Substitutions in a nanobody designed against yeast ribosomal protein bL21m

The target was large ribosomal subunit protein bL21m from Saccharomyces cerevisiae.

Target sequence: STKAKTTKTDTTPLKLSNELYAIFKIHNRPYLVTEGDRVILPFKLKQAEVGDILNMTDVTTLGSRNYKLVGHPINTSLYTLKATVVGKTKRAFQTREVTKRRNRRVRHAKSKGDLTILRISELSMN

Starting nanobody, numbered sequentially like the target: EVQLVESGGRLVRTGGSLRLSCAASGFTASIHITGWFRQAPGKEREVVAAIDSDGSIIWHADFVKGRFTISRDNAKNTVYLQMNSLKPEDTAVYYCAADSSGEGFRNEASYSYWGQGTQVTVSS

Computed backbone of the complex, before any changes:
Amino acid sequence: STKAKTTKTDTTPLKLSNELYAIFKIHNRPYLVTEGDRVILPFKLKQAEVGDILNMTDVTTLGSRNYKLVGHPINTSLYTLKATVVGKTKRAFQTREVTKRRNRRVRHAKSKGDLTILRISELSMN
Amino acid sequence: EVQLVESGGRLVRTGGSLRLSCAASGFTASIHITGWFRQAPGKEREVVAAIDSDGSIIWHADFVKGRFTISRDNAKNTVYLQMNSLKPEDTAVYYCAADSSGEGFRNEASYSYWGQGTQVTVSS
């Protein structure tokens, strides 16, 4: 898509803000976060262990009350977004009964979601 | 399969900077994680940093926090390790490795493909 031809990125309004937020993507799913937020991913993040500190690099928006920066993605040199893996758990077992009258057998369509719980441990402009 | 070729290792002085490159070829669609490892003489090999296949998630070992940065260029199938503020204790052979299983940034056993290694020497 076409954007303004100006390549200058002025991050001063975001550096001065005390209410910074970010939108980042994992598996093409966006998450809106501020520093300190807990984020629940609806999948097992296999590559990471509890306690790992991860840098998120697919950030499409950094913003404050009066200003936002949008990118596809935003250059990682402009910000730091760290998330700490605080837990890996499972959703409650979810059962859906599927029963036919002539052949009565209760089958459970297993809705089994691994969850990964992150805490946004740092969100700042560089 | 997958072939990995490192480049960029050389002698540098303390405080210097160096960028390592890892070019991947072959069936690269199977790669889920690419990592940099290092092995100093007489030491066990250790993971330095790792990045997932689309580059969206990065992990760095605590000992290189703030000094080393892993990145990737998807168009070139190349993963980089930018090394700044180098110290003599960073002297090692650095290996690029790829994990097709996705079993963990730090899990050396999950990395199935390895490059030949590139020597980094940091002089005092």

All structures were computer models, and the effects on binding were predicted from their interfaces rather than measured.

In round 1, the substitution Ile58→Thr in CDR2 raised predicted affinity. Ile58 had formed a backbone hydrogen bond with target Asn55 and packed against target Asn55 and Thr57. Threonine kept the bond but gave up the packing, so the contacts did not explain the gain, although a small polar side chain may suit these polar neighbours. The variant became the parent sequence, on which further substitutions were made.

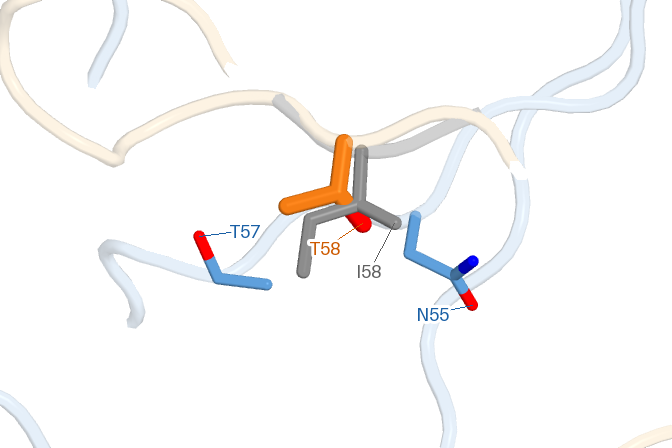
Ile58→Thr beside target Asn55 and Thr57, with the old side chain in gray, the new one in orange and target residues in blue. These views use one predicted model apiece and draw its polar contacts as dashes; the text counts only contacts that most of the models share.

Round 2 combined Asp52→Asn, Gly104→Pro, Phe105→Ile and Asn107→Arg, and predicted affinity fell. Pro104 packed against target Glu49, and binder Asp54 engaged target His27, while Asn52 and Arg107 made only marginal contact. Ile105 retained the backbone bond and packing with target Gln47 but no longer reached target Leu54. That lost hydrophobic contact may have contributed, as may a new approach of binder Lys65 to the like-charged target Lys82. The parent sequence was kept.

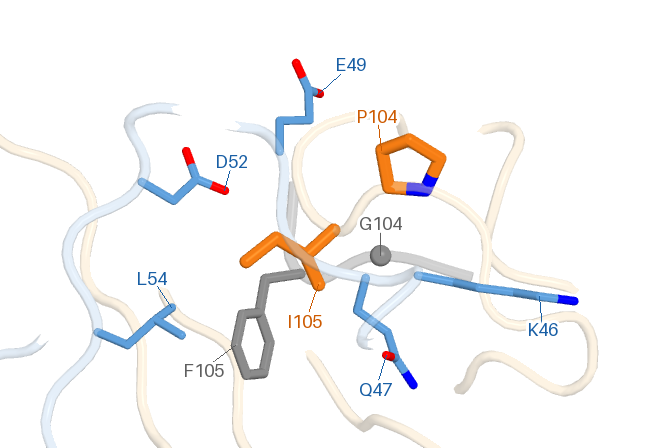
Phe105→Ile and Gly104→Pro with target Lys46, Gln47, Glu49, Asp52 and Leu54.

Glu103→Trp, in round 3, was predicted to be damaging and was not retained. This CDR3 glutamate had only grazed target Lys46 and Gln47, and tryptophan lay just as loosely against target Lys46 and Glu49. The substitution may have removed a useful negative charge near the lysine without finding a surface to bury the large ring.

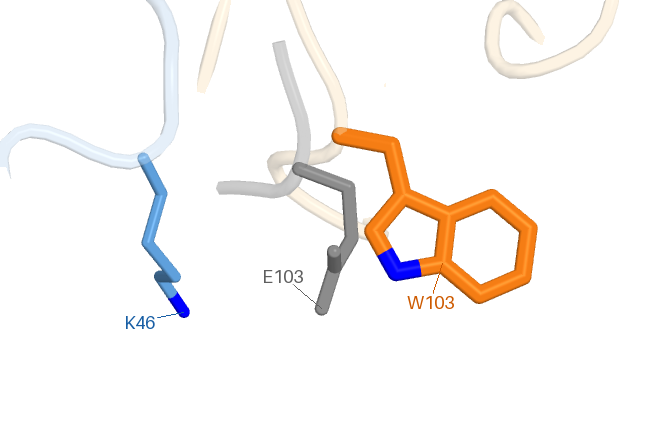
Glu103→Trp beside target Lys46.

Round 4 introduced Asp54→Glu, giving a variant expected to be a stronger binder. Aspartate had scarcely reached target His27, whereas glutamate packed against it and hydrogen-bonded to both its backbone and its side chain. The extra methylene group probably supplied the reach while preserving the charge. Glu54 joined Thr58 in the parent sequence.

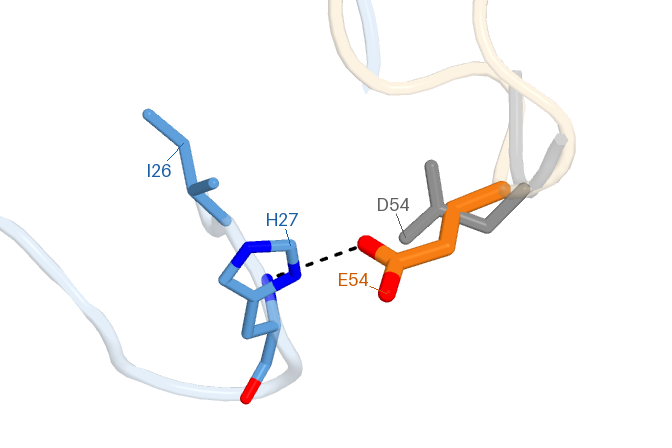
Asp54→Glu with target Ile26 and His27.

With Phe105→Asn in round 5, predicted affinity fell sharply. Asparagine still lay against target Gln47 and formed a hydrogen bond to target Glu49, but it lost the backbone bond to Gln47 and the packing against target Leu54. The binder shifted, gaining contacts with target Lys46 and Asp52 while its Ile57 left target Leu45. The new interactions apparently could not replace those of the aromatic residue, and Phe105 stayed.

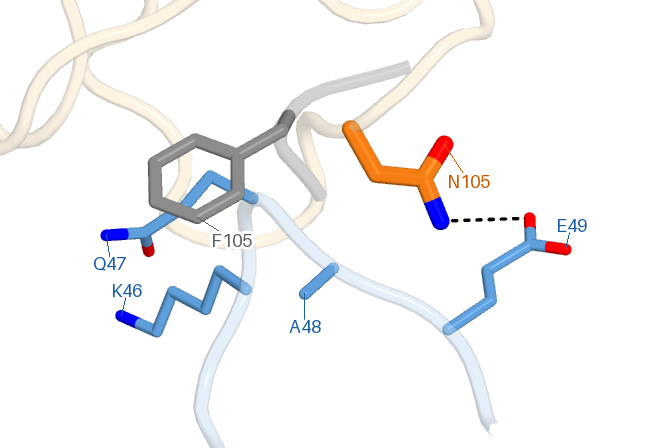
Phe105→Asn with target Lys46, Gln47, Ala48 and Glu49, the old binder superimposed on the new pose.

Round 6 brought together Ile57→Val, Gly102→Glu, Phe105→Tyr and Arg106→Lys, and the result was expected to be a weaker binder. Glu102 formed a salt bridge with target Lys46, Lys106 paired with target Glu49 and Asp52, and Tyr105 made new hydrogen bonds. However, Tyr105 lost target Leu54, Val57 lost target Leu45, and binder Glu54 separated from target His27. These losses may have outweighed the polar gains, though no single substitution could be blamed. None was carried forward.

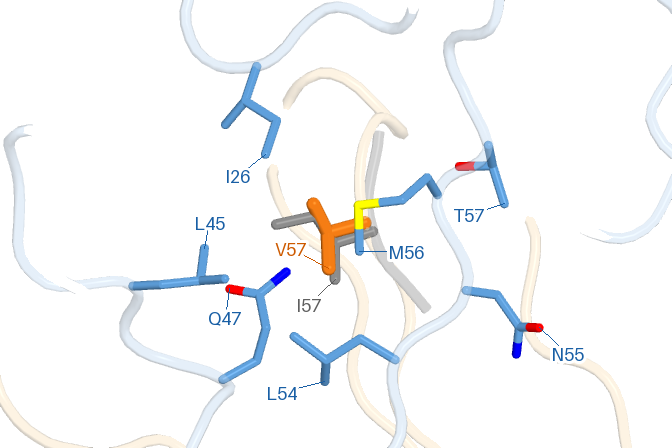
Ile57→Val among target Ile26, Leu45, Gln47, Leu54 and Met56.

In round 7, Gly55→Lys, Ser56→His, Thr58→Leu and Gly104→Tyr were together predicted to be severely damaging, and the set was dropped. The variant could not be placed reliably on the target. In the parent sequence, the backbones of Gly55, Ser56 and Thr58 had bonded to target Thr57 or Asn55, and larger side chains may have obstructed that close approach.

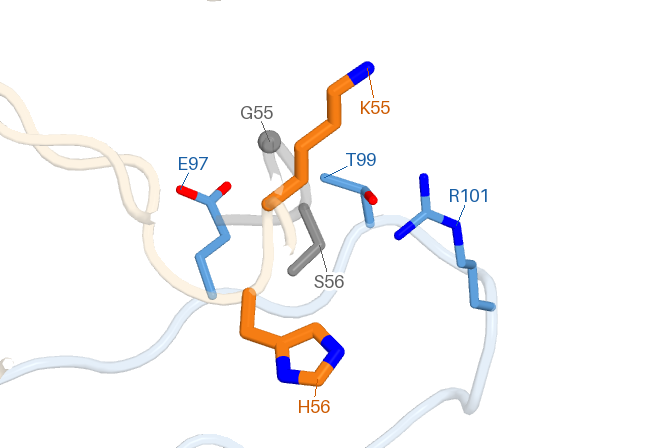
Ser56→His and Gly55→Lys with target Glu97, Thr99 and Arg101, the old binder superimposed on the new pose.

Round 8 altered CDR3 with Gly102→Asp, Glu103→Arg, Gly104→Pro and Asn107→Arg, and predicted affinity rose. These positions had previously made little or no contact. Asp102 now packed against target Lys46 and Gln47 and hydrogen-bonded to the latter, Pro104 rested on target Glu49, and Arg107 formed a salt bridge with that glutamate. Arg103 remained peripheral, and binder Ile57 exchanged target Ile26 and Leu54 for Gln47.

Better charge matching and a stiffer loop were plausible reasons, although individual contributions were not isolated. Pro104 and Arg107 had also appeared in round 2, suggesting that the earlier fall depended on the substitutions accompanying them. All four entered the parent sequence.

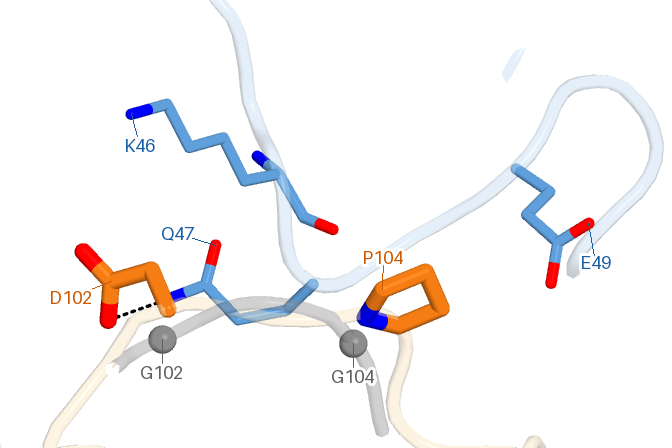
Gly102→Asp and Gly104→Pro with target Lys46, Gln47 and Glu49.

Round 9 applied Phe105→Asn to the new parent sequence, and the variant was expected to be a much weaker binder. Phenylalanine had bridged target Gln47 and Leu54, but with asparagine no dependable binding geometry emerged. The added CDR3 contacts seemingly could not compensate, so Phe105 was retained.

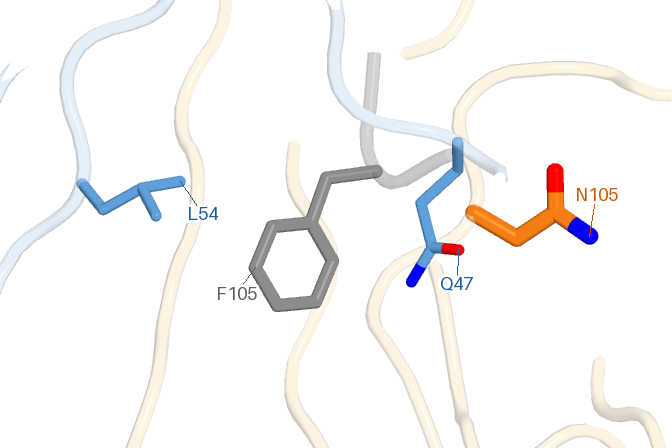
Phe105→Asn beside target Gln47 and Leu54.

In round 10, Gly55→Ser, Thr58→Val, Asp102→Tyr and Ser112→Ala left predicted affinity about the same. Ser55 and Val58 preserved the backbone bonds to target Thr57 and Asn55, and position 112 made no stable contact either way. Tyr102 kept the packing against target Lys46 and Gln47 without the hydrogen bond. Binder Phe105 lost contact with target Leu54 as binder Ile57 regained it, perhaps an even exchange. The parent sequence was unchanged.

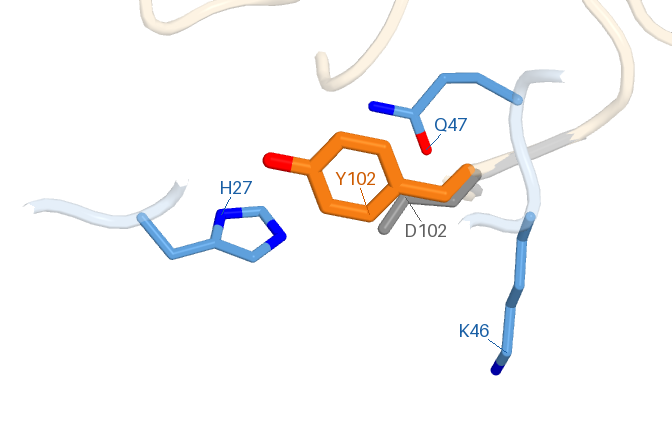
Asp102→Tyr with target His27, Lys46 and Gln47.

The binder substitution Asp52→Thr, in round 11, was predicted to be tolerated, with no advantage, and was not adopted. Threonine packed against target Gln47, which aspartate had only brushed. Binder Ile57 picked up target Ile26 and Leu54, and binder Thr58 added a hydrogen bond to target Asn55. These gains may have offset the loss of all contacts between binder Glu54 and target His27.

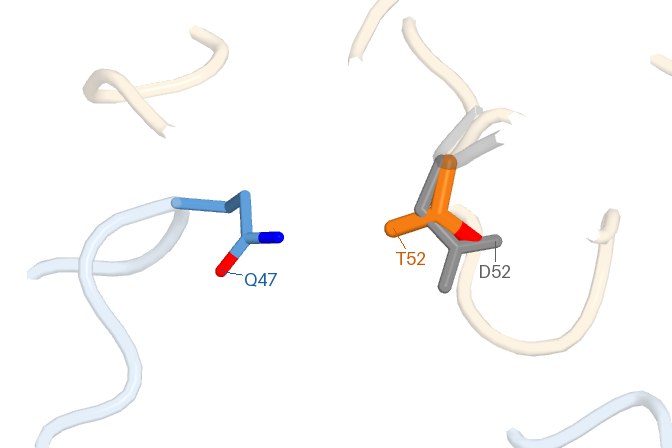
Asp52→Thr beside target Gln47.

Round 12 tested Ser56→Leu, and predicted affinity fell slightly. Leucine maintained the backbone bonds to target Thr57 and added packing against target Ile26 and Asp58, but binder Glu54 again lost target His27. The larger side chain may have cost its neighbour a little more than it contributed itself. Ser56 was kept.

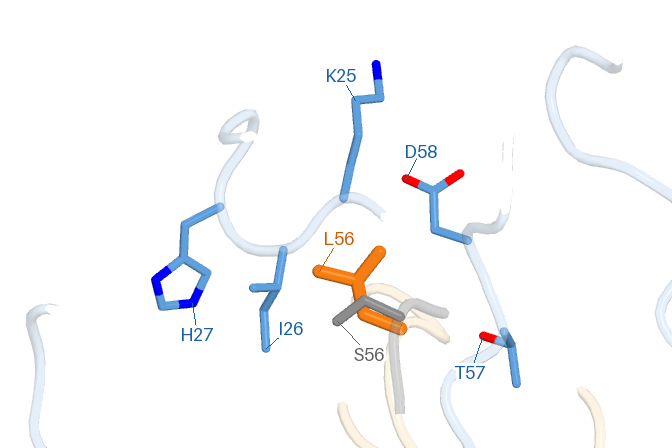
Ser56→Leu with target Lys25, Ile26, His27, Thr57 and Asp58.

The round 13 variant carried Gly55→Lys, Thr58→Tyr, Phe105→Ser and Arg106→Asp and was expected to bind far more weakly. Its position on the target was too uncertain to assign contacts. It lacked the Phe105 ring, added bulk to CDR2 and reversed the charge of Arg106, which had formed salt bridges with target Glu49 and Asp52. Any of these could have contributed, and the variant was discarded.

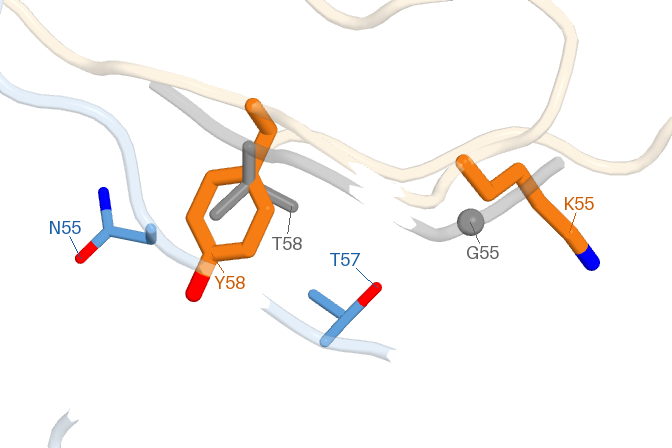
Thr58→Tyr and Gly55→Lys with target Asn55 and Thr57.

In round 14, Glu54→Thr, Gly55→Ser, Ile57→Asp and Pro104→Ala produced a large fall in predicted affinity and were rejected. No reliable complex was obtained. Ile57 had packed against target Leu45, Gln47 and Met56, a largely hydrophobic setting where a carboxylate would probably be costly to bury. Replacing Glu54 and Pro104 also put the contacts with target His27 and Glu49 at risk, whereas Ser55 had been tolerated in round 10.

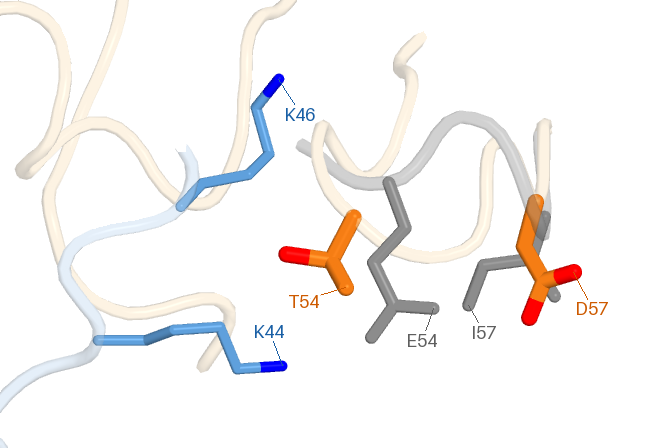
Ile57→Asp and Glu54→Thr with target Lys44 and Lys46, the old binder superimposed on the new pose.

Arg106→Lys, in round 15, was predicted to be tolerated without benefit, so arginine remained. Lysine kept the salt bridge to target Asp52 but not that to target Glu49. Binder Trp59 lost its packing against target Asp52, and binder Ile57 moved from target Gln47 to Ile26 and Leu54. A positive charge appeared sufficient at position 106, perhaps because binder Arg107 also paired with target Glu49.

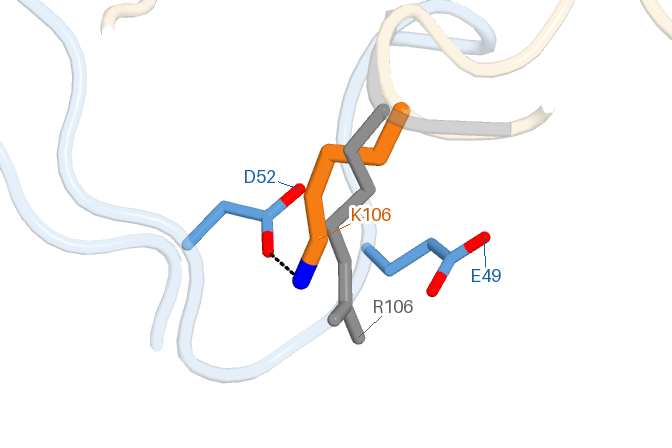
Arg106→Lys with target Glu49 and Asp52.

Round 16 combined Ser56→Asn, Asp102→Val, Arg103→Leu and Arg106→His, which were predicted to be strongly damaging. The modelled binding geometry was unreliable, leaving the cause unresolved. Histidine, mostly uncharged at neutral pH, would be unlikely to sustain the salt bridges to target Glu49 and Asp52, and a valine side chain could not hydrogen-bond to target Gln47. The parent sequence was retained.

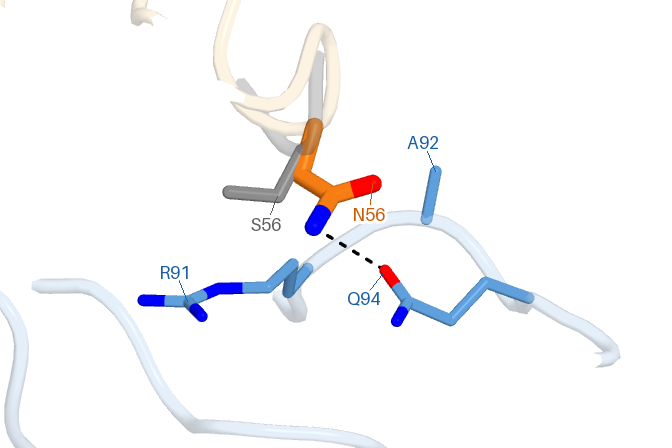
Ser56→Asn with target Arg91, Ala92 and Gln94, the old binder superimposed on the new pose.

The best design was therefore that of round 8, carrying Asp54→Glu, Ile58→Thr, Gly102→Asp, Glu103→Arg, Gly104→Pro and Asn107→Arg. Its interface was modelled with confidence, and it was expected to be a much stronger binder than the starting nanobody.

Final sequence: EVQLVESGGRLVRTGGSLRLSCAASGFTASIHITGWFRQAPGKEREVVAAIDSEGSITWHADFVKGRFTISRDNAKNTVYLQMNSLKPEDTAVYYCAADSSDRPFRREASYSYWGQGTQVTVSS

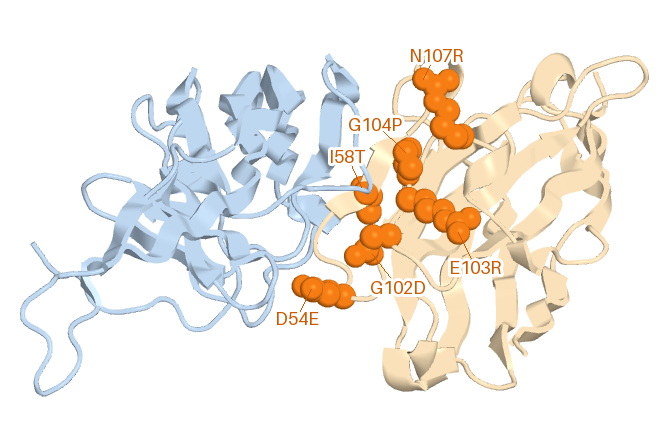
The final complex, with the target in pale blue, the binder in pale orange and side chains that differ from the start as orange spheres.

In CDR2, the predictions favored a binder whose positions 55, 56 and 58 bonded through the backbone to target Asn55 and Thr57 and carried compact side chains, with threonine preferred to isoleucine at 58. Hydrophobic Ile57 and Trp59 covered target Leu45, Leu54 and Met56, although Trp59 was never varied. Glutamate at binder position 54 reached target His27 better than aspartate did.

In CDR3, they favored phenylalanine at 105 against target Gln47 and Leu54, and arginine or lysine at 106 facing target Asp52. Asp102, Pro104 and Arg107, introduced as a group with Arg103, complemented the target loop from Lys46 to Glu49. The predictions argued most clearly against asparagine at 105, plainly against tryptophan at 103 and slightly against leucine at 56. Less direct evidence, from combined substitutions, disfavored other replacements of Phe105, an acidic residue at 57, bulky side chains at 55 and 58, and loss of the positive charge at 106.